# Antibody side chains at a helical surface of RecX

A protein surface that mixes basic and nonpolar side chains poses a chemical problem: a binder must cover the hydrocarbon without stranding charges away from water. Here the surface is a pair of helices and their connecting loop in the regulatory protein RecX from Weissella paramesenteroides, and the binder is an antibody Fv. All structures and binding outcomes below are predictions, with no measured affinities behind them.

Target sequence: MTLDEKLRFMLLQEYGLSKAIKDNTISDTDLKLIRKSTDNVIIQNEIDNILQNRTHKKVVENVTKYQRVQQLNGFAAARARLQYKNELQALFSSEKYVSDLDKQEIEKTLSR

Starting Fv: VH: QVQLQQSGAELVKPGASVKLSCKASGYTFDDYFHYWVKQRPGQGLEWIGEIWTEYDEINFNEKFKSKATLTVDKSSSTAYMQLSSLTSEDSAVYYCTRTDQGDYWGQGTLVTVSA VL: DIQMTQSPASLSVSVGETVTITCRASENINGMLAWYQQKQGKSPQLLVYAANNLEDGVPSRFSGSGSGTQYSLKINSLQSEDFGSYYCQHAYTDLYTFGGGTKLEIK

The two are predicted to dock like this:
Amino acid sequence: MTLDEKLRFMLLQEYGLSKAIKDNTISDTDLKLIRKSTDNVIIQNEIDNILQNRTHKKVVENVTKYQRVQQLNGFAAARARLQYKNELQALFSSEKYVSDLDKQEIEKTLSR
Amino acid sequence: QVQLQQSGAELVKPGASVKLSCKASGYTFDDYFHYWVKQRPGQGLEWIGEIWTEYDEINFNEKFKSKATLTVDKSSSTAYMQLSSLTSEDSAVYYCTRTDQGDYWGQGTLVTVSA
Amino acid sequence: DIQMTQSPASLSVSVGETVTITCRASENINGMLAWYQQKQGKSPQLLVYAANNLEDGVPSRFSGSGSGTQYSLKINSLQSEDFGSYYCQHAYTDLYTFGGGTKLEIK
């Protein structure tokens, strides 16, 4: 990494990256890449906290929508049930940042 | 008394955009999915996409993902579809519909793209 | 994506005859198939949902059947008002594909 790239990364760390993280403007994919690319434990922990919070919000949203669509009829509702079932299963089995409490909620929701 | 009243015919130039409306009455608009169908003259039906009204959540036929934008206005019980970068291939009748208990279609809106 | 192959593309038949229109899905759609009638200049109208359930108000001479990948719409004792176009549509996945259509012409 060149000197200019290091300086730009450091400026992003102090202002741009911290602001982008707080403003929720960086994608989960990019945050995971940044986490993998840095040795800075403070940045790693900040990214982990953000991804954990975003993942919890995804679980709540998918649980709510899955429960709501069970009350609806028709072709689109049937498609949406399958969509949110699959997303909840993926969160349960594959998502690193899903808490144990959220895993329990997913299992409960899918068993209904 | 479920009704879906679509906006009137459109004559537009290539490269322009058009926004079609579909006003719903006789039911609780937010409780349903609404979707759009394209039919070119003398051709079959193509599903464009759907919107889950309560959450503004859209599922598209990938063919139309860059062409169409679906929105709703819950306060007026109206679904909208905007078609962008119009070409002669977009000249068609466009239907809105509600797909659950019963079969309710709008009357269709003719869009003609002509230089 | 699930492909829907509808046949025949057109038919010319007499009043009183029995007509069968078929629709094949490229994979199992678990009976999540609908049939529509469209008369010229009109919006499509649902005839059959979930493969074999007749929509309210549709004459009993219409029936749907099939499972898995193979589905049929049958019209017994064809009437002159039955001419028009017929479409199948699956609703099993996130893409609700229509069949190519069947134009039914009365001799």

Numbering is sequential along each chain. Each mutant is built on, and compared with, the baseline, meaning the best design so far.

## The CDR-H1, CDR-H2 and CDR-L3 loops

The starting Fv cannot be placed reliably on RecX, so its residues have no assignable contacts. The first mutant combines heavy-chain F33→P + light-chain Y92→N. Predicted affinity decreases. The placement remains uncertain, and no contact accounts for the cost of removing these two aromatic rings.

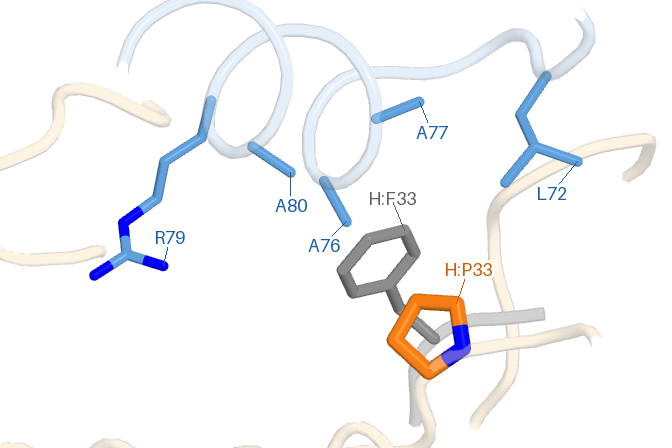
Heavy-chain F33→P near target L72, A76, A77, R79 and A80, with the old side chain gray, the new one orange and target residues blue. In every panel, a dashed line is a polar contact in that particular model; the description keeps to bonds found in a majority of the models.

Heavy-chain Y55→L + N59→D, both in CDR-H2, exchanges a ring for a branched chain and an amide for an acid. The pair is predicted to be deleterious. Again there is no dependable complex from which to read a cause.

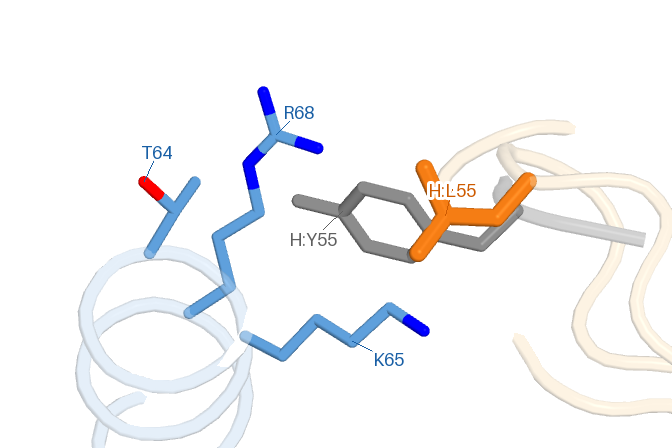
Heavy-chain Y55→L with target T64, K65 and R68.

Heavy-chain F33→V + light-chain Y96→F shrinks one side chain and removes a hydroxyl from the other. This mutant is expected to be a weaker binder, for reasons its unresolved placement leaves open.

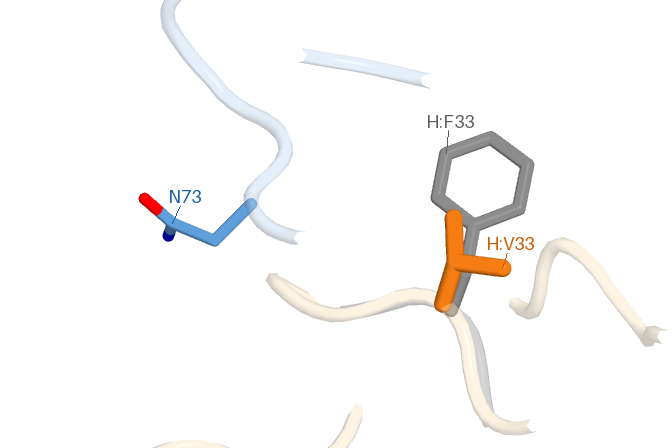
Heavy-chain F33→V with target N73, the old binder overlaid on the new pose.

Heavy-chain N59→Y + light-chain A91→G adds a ring to CDR-H2 and removes a methyl group from CDR-L3. Predicted affinity increases, and the mutant becomes the baseline. A defined complex emerges, in which heavy-chain Y59 lies against target R79 and light-chain G91 only grazes target F75. Aromatic faces pair well with arginine, and glycine may give the loop room, but the two contributions cannot be separated.

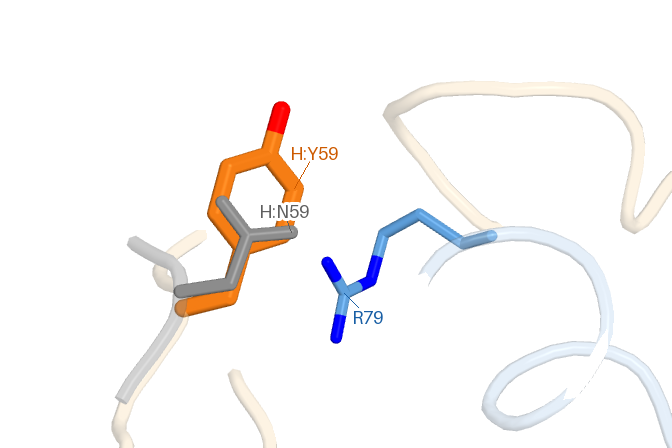
Heavy-chain N59→Y with target R79.

## CDR-H2 and the basic side chains

Heavy-chain E50→F replaces a glutamate that forms a salt bridge with target R79. The replacement is predicted to weaken binding. The Fv loses its defined position, suggesting that a ring here cannot substitute for the charge pair.

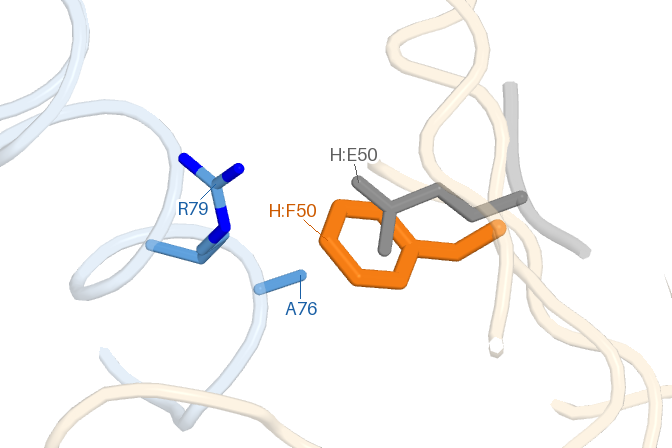
Heavy-chain E50→F with target A76 and R79.

Heavy-chain E50→Q keeps the shape of that same salt-bridging residue but neutralizes it. Predicted affinity decreases sharply, and the placement is again unreliable. Both replacements point to a need for negative charge opposite R79, although the contacts do not explain why glutamine fares worse.

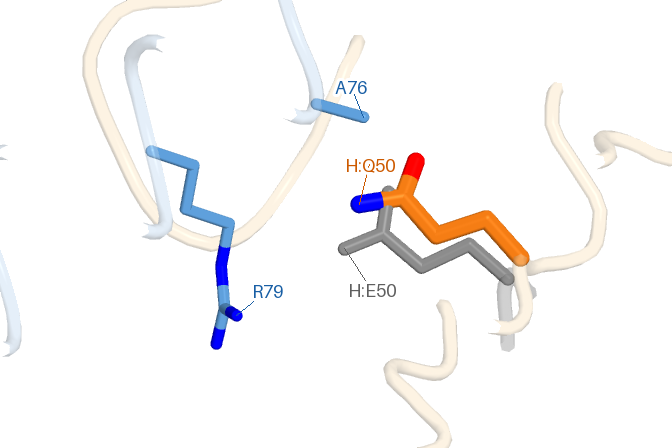
Heavy-chain E50→Q with target A76 and R79.

Heavy-chain W52→V + E54→Q alters a tryptophan that rests against target K65, R68, V69, A80 and Y84, and a glutamate paired with R68. The mutant is expected to be a much weaker binder. No convincing complex remains; the lost aromatic surface, the lost charge or both could be responsible.

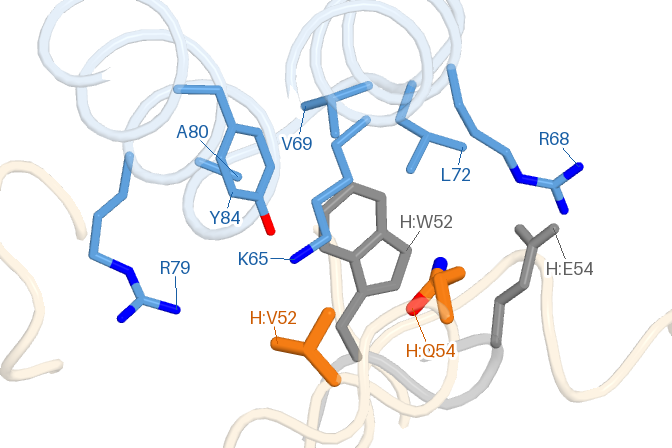
Heavy-chain W52→V + E54→Q with target K65, R68, V69, L72, R79, A80 and Y84.

Heavy-chain W52→Y + Y55→F changes the same tryptophan, together with a tyrosine that touches target K65. The combination is predicted to strengthen binding greatly and becomes the baseline. Y52 now meets target V69, L72 and Y84, while F55 covers T64 and K65. In CDR-H3, heavy-chain D100 gains contact with target L72 and a hydrogen bond to the G74 backbone, and heavy-chain Q101 bonds to the target Q71 backbone. A salt bridge between heavy-chain D31 and target R68 is lost. The smaller rings may let the Fv settle against the target loop, though neither replacement can be credited alone.

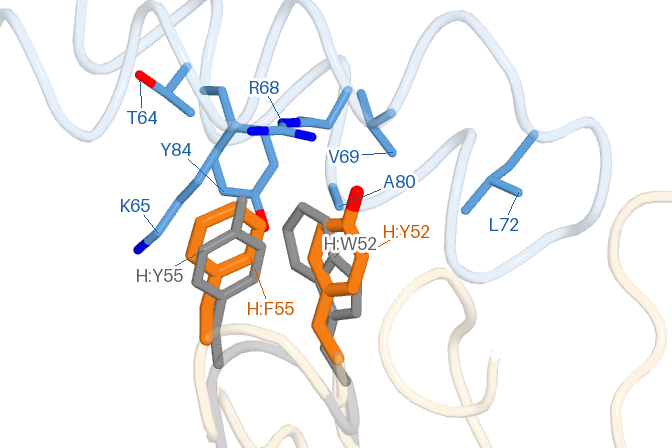
Heavy-chain W52→Y + Y55→F with target T64, K65, R68, V69, L72, A80 and Y84.

## Around the target loop

Heavy-chain D100→N + light-chain Q89→M alters the aspartate at target L72 and G74 and a glutamine lying against target F75. The pair is predicted to be strongly deleterious. The binding geometry becomes uncertain. A carboxylate may accept backbone hydrogen bonds better than an amide does, but the methionine could equally be at fault.

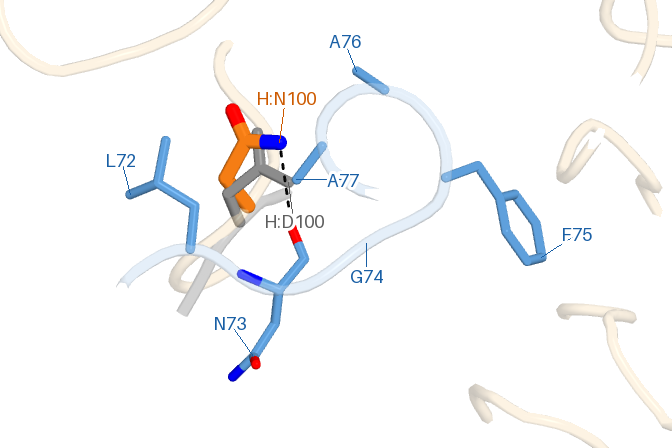
Heavy-chain D100→N with target L72, N73, G74, F75, A76 and A77.

Heavy-chain F33→G + F55→V replaces a ring nestled among target V69, L72, A76, A77 and A80, and another covering T64 and K65. Predicted affinity decreases steeply. The Fv no longer docks convincingly, plausibly because neither new residue can fill the vacated space.

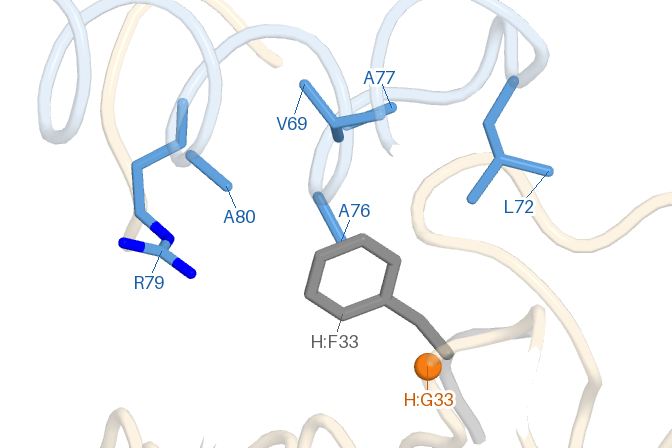
Heavy-chain F33→G with target V69, L72, A76, A77, R79 and A80, the mutant overlaid on the earlier design's pose.

Light-chain Y96→F, now alone, modifies a tyrosine that touches target F75 and R79 and hydrogen-bonds to R79. It is predicted to be about neutral and is not carried forward. F96 keeps both neighbors and also reaches target A76. Its hydrogen bond is gone, but the backbone of light-chain D94 forms one with R79, and heavy-chain D100 takes over from Q101 in bonding to target N73. The hydroxyl thus appears dispensable, perhaps because R79 finds another partner.

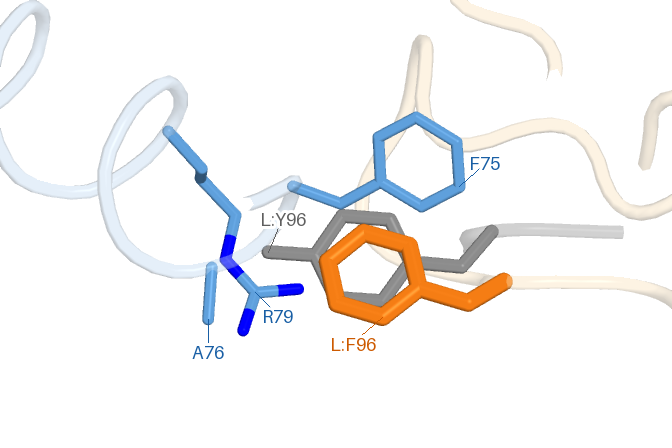
Light-chain Y96→F with target F75, A76 and R79.

## Heavy-chain contacts along the helices

Heavy-chain F33→D + F55→Y puts an acid where a ring meets the nonpolar patch around target V69 and A77, and restores the hydroxyl near T64 and K65. A much weaker binder is expected. The Fv shifts, and neither new residue holds a consistent contact. Heavy-chain Y32 and Y35 leave target L72 and A76, respectively, while heavy-chain D100 moves onto target G74 and F75. The cost of burying a charge is a likely cause, although the tyrosine may contribute.

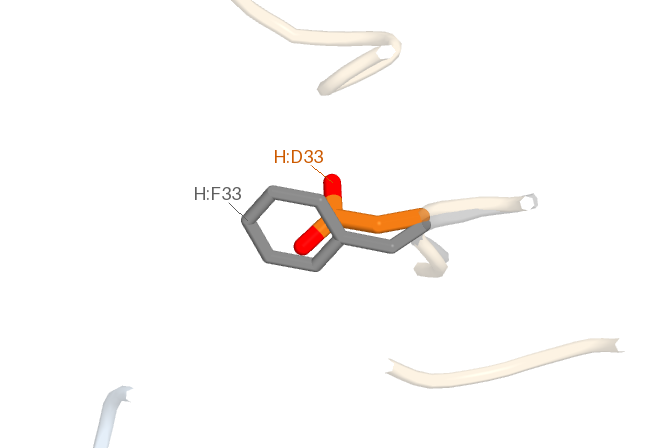
Heavy-chain F33→D, the old binder overlaid on the new pose, with no target residue near enough to draw.

Heavy-chain Y52→H + F55→A changes the ring against target V69, L72 and Y84 and the ring over T64 and K65. This is predicted to weaken binding substantially. The complex is poorly defined, consistent with smaller side chains covering too little of the helices.

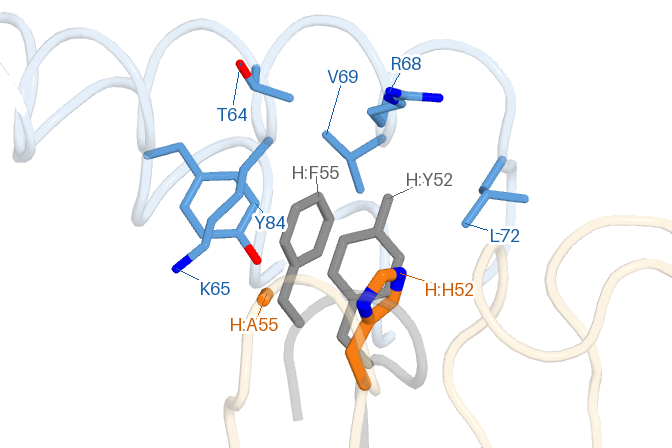
Heavy-chain Y52→H + F55→A with target T64, K65, R68, V69, L72 and Y84, the mutant overlaid on the earlier design's pose.

Heavy-chain F55→L + D100→E makes the T64 and K65 contact aliphatic and lengthens the acid at target L72 and G74. Predicted affinity decreases markedly, with no trustworthy placement. Charge is preserved, so shape probably matters: glutamate may overreach the target backbone, or leucine may fit less well than a flat ring.

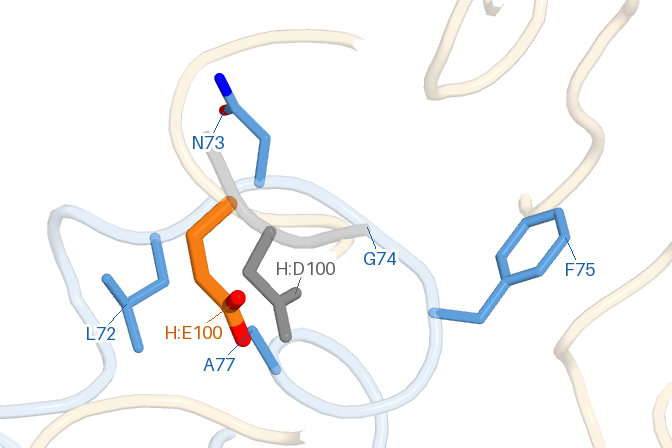
Heavy-chain D100→E with target L72, N73, G74, F75 and A77.

Heavy-chain Y35→L replaces a tyrosine that contacts target A76 and hydrogen-bonds to its backbone. The replacement is predicted to be beneficial and is kept. L35 makes only glancing contact with A76, while heavy-chain D100 gains a hydrogen bond to the target N73 backbone. Reduced bulk may let CDR-H3 seat better, outweighing the lost bond.

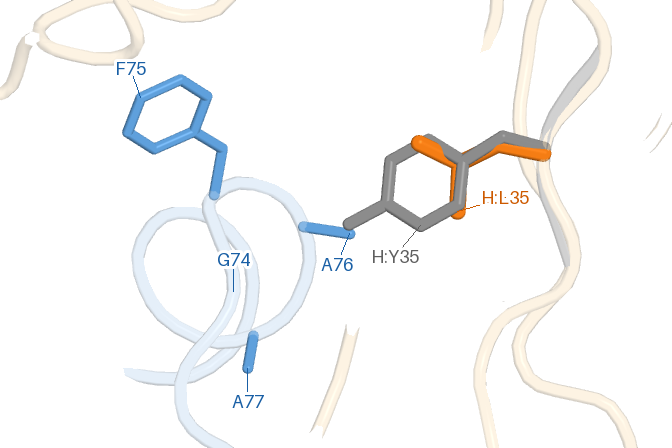
Heavy-chain Y35→L with target G74, F75, A76 and A77.

## The assembled interface

The best design carries heavy-chain Y35→L + W52→Y + Y55→F + N59→Y and light-chain A91→G. It is expected to be a far stronger binder than the starting Fv, although confidence in its modelled interface is only moderate.

Final Fv: VH: QVQLQQSGAELVKPGASVKLSCKASGYTFDDYFHLWVKQRPGQGLEWIGEIYTEFDEIYFNEKFKSKATLTVDKSSSTAYMQLSSLTSEDSAVYYCTRTDQGDYWGQGTLVTVSA VL: DIQMTQSPASLSVSVGETVTITCRASENINGMLAWYQQKQGKSPQLLVYAANNLEDGVPSRFSGSGSGTQYSLKINSLQSEDFGSYYCQHGYTDLYTFGGGTKLEIK

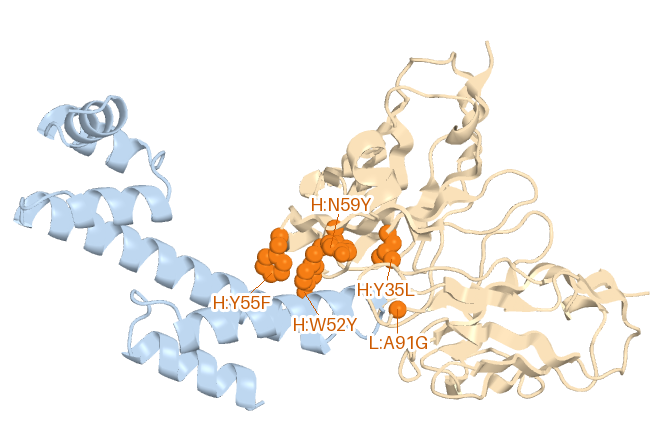
The final complex, with RecX pale blue, the Fv pale orange and side chains that differ from the start as orange spheres.

The predictions favor aromatic cover of the helices: heavy-chain F33 on the target patch of V69, L72, A76, A77 and A80, heavy-chain Y52 between V69 and Y84, heavy-chain F55 over T64, K65 and R68, and heavy-chain Y59 against R79. Acids face the basic residues, with heavy-chain E50, E54 and E57 pairing with target R79, R68 and K65, respectively. Of these, only E50 is tested in isolation.

At the target loop, heavy-chain D100 and Q101 supply hydrogen bonds to the backbone, and heavy-chain 35 does better as leucine than as tyrosine. Light-chain A34, Q89 and Y96 surround target F75, with phenylalanine serving about equally at 96.

The clearest change to avoid is neutralizing heavy-chain E50. On the less direct evidence of paired replacements, the predictions also disfavor small or charged residues at heavy-chain 33, small or aliphatic residues at heavy-chain 52 and 55, and altering the charge or length of heavy-chain D100.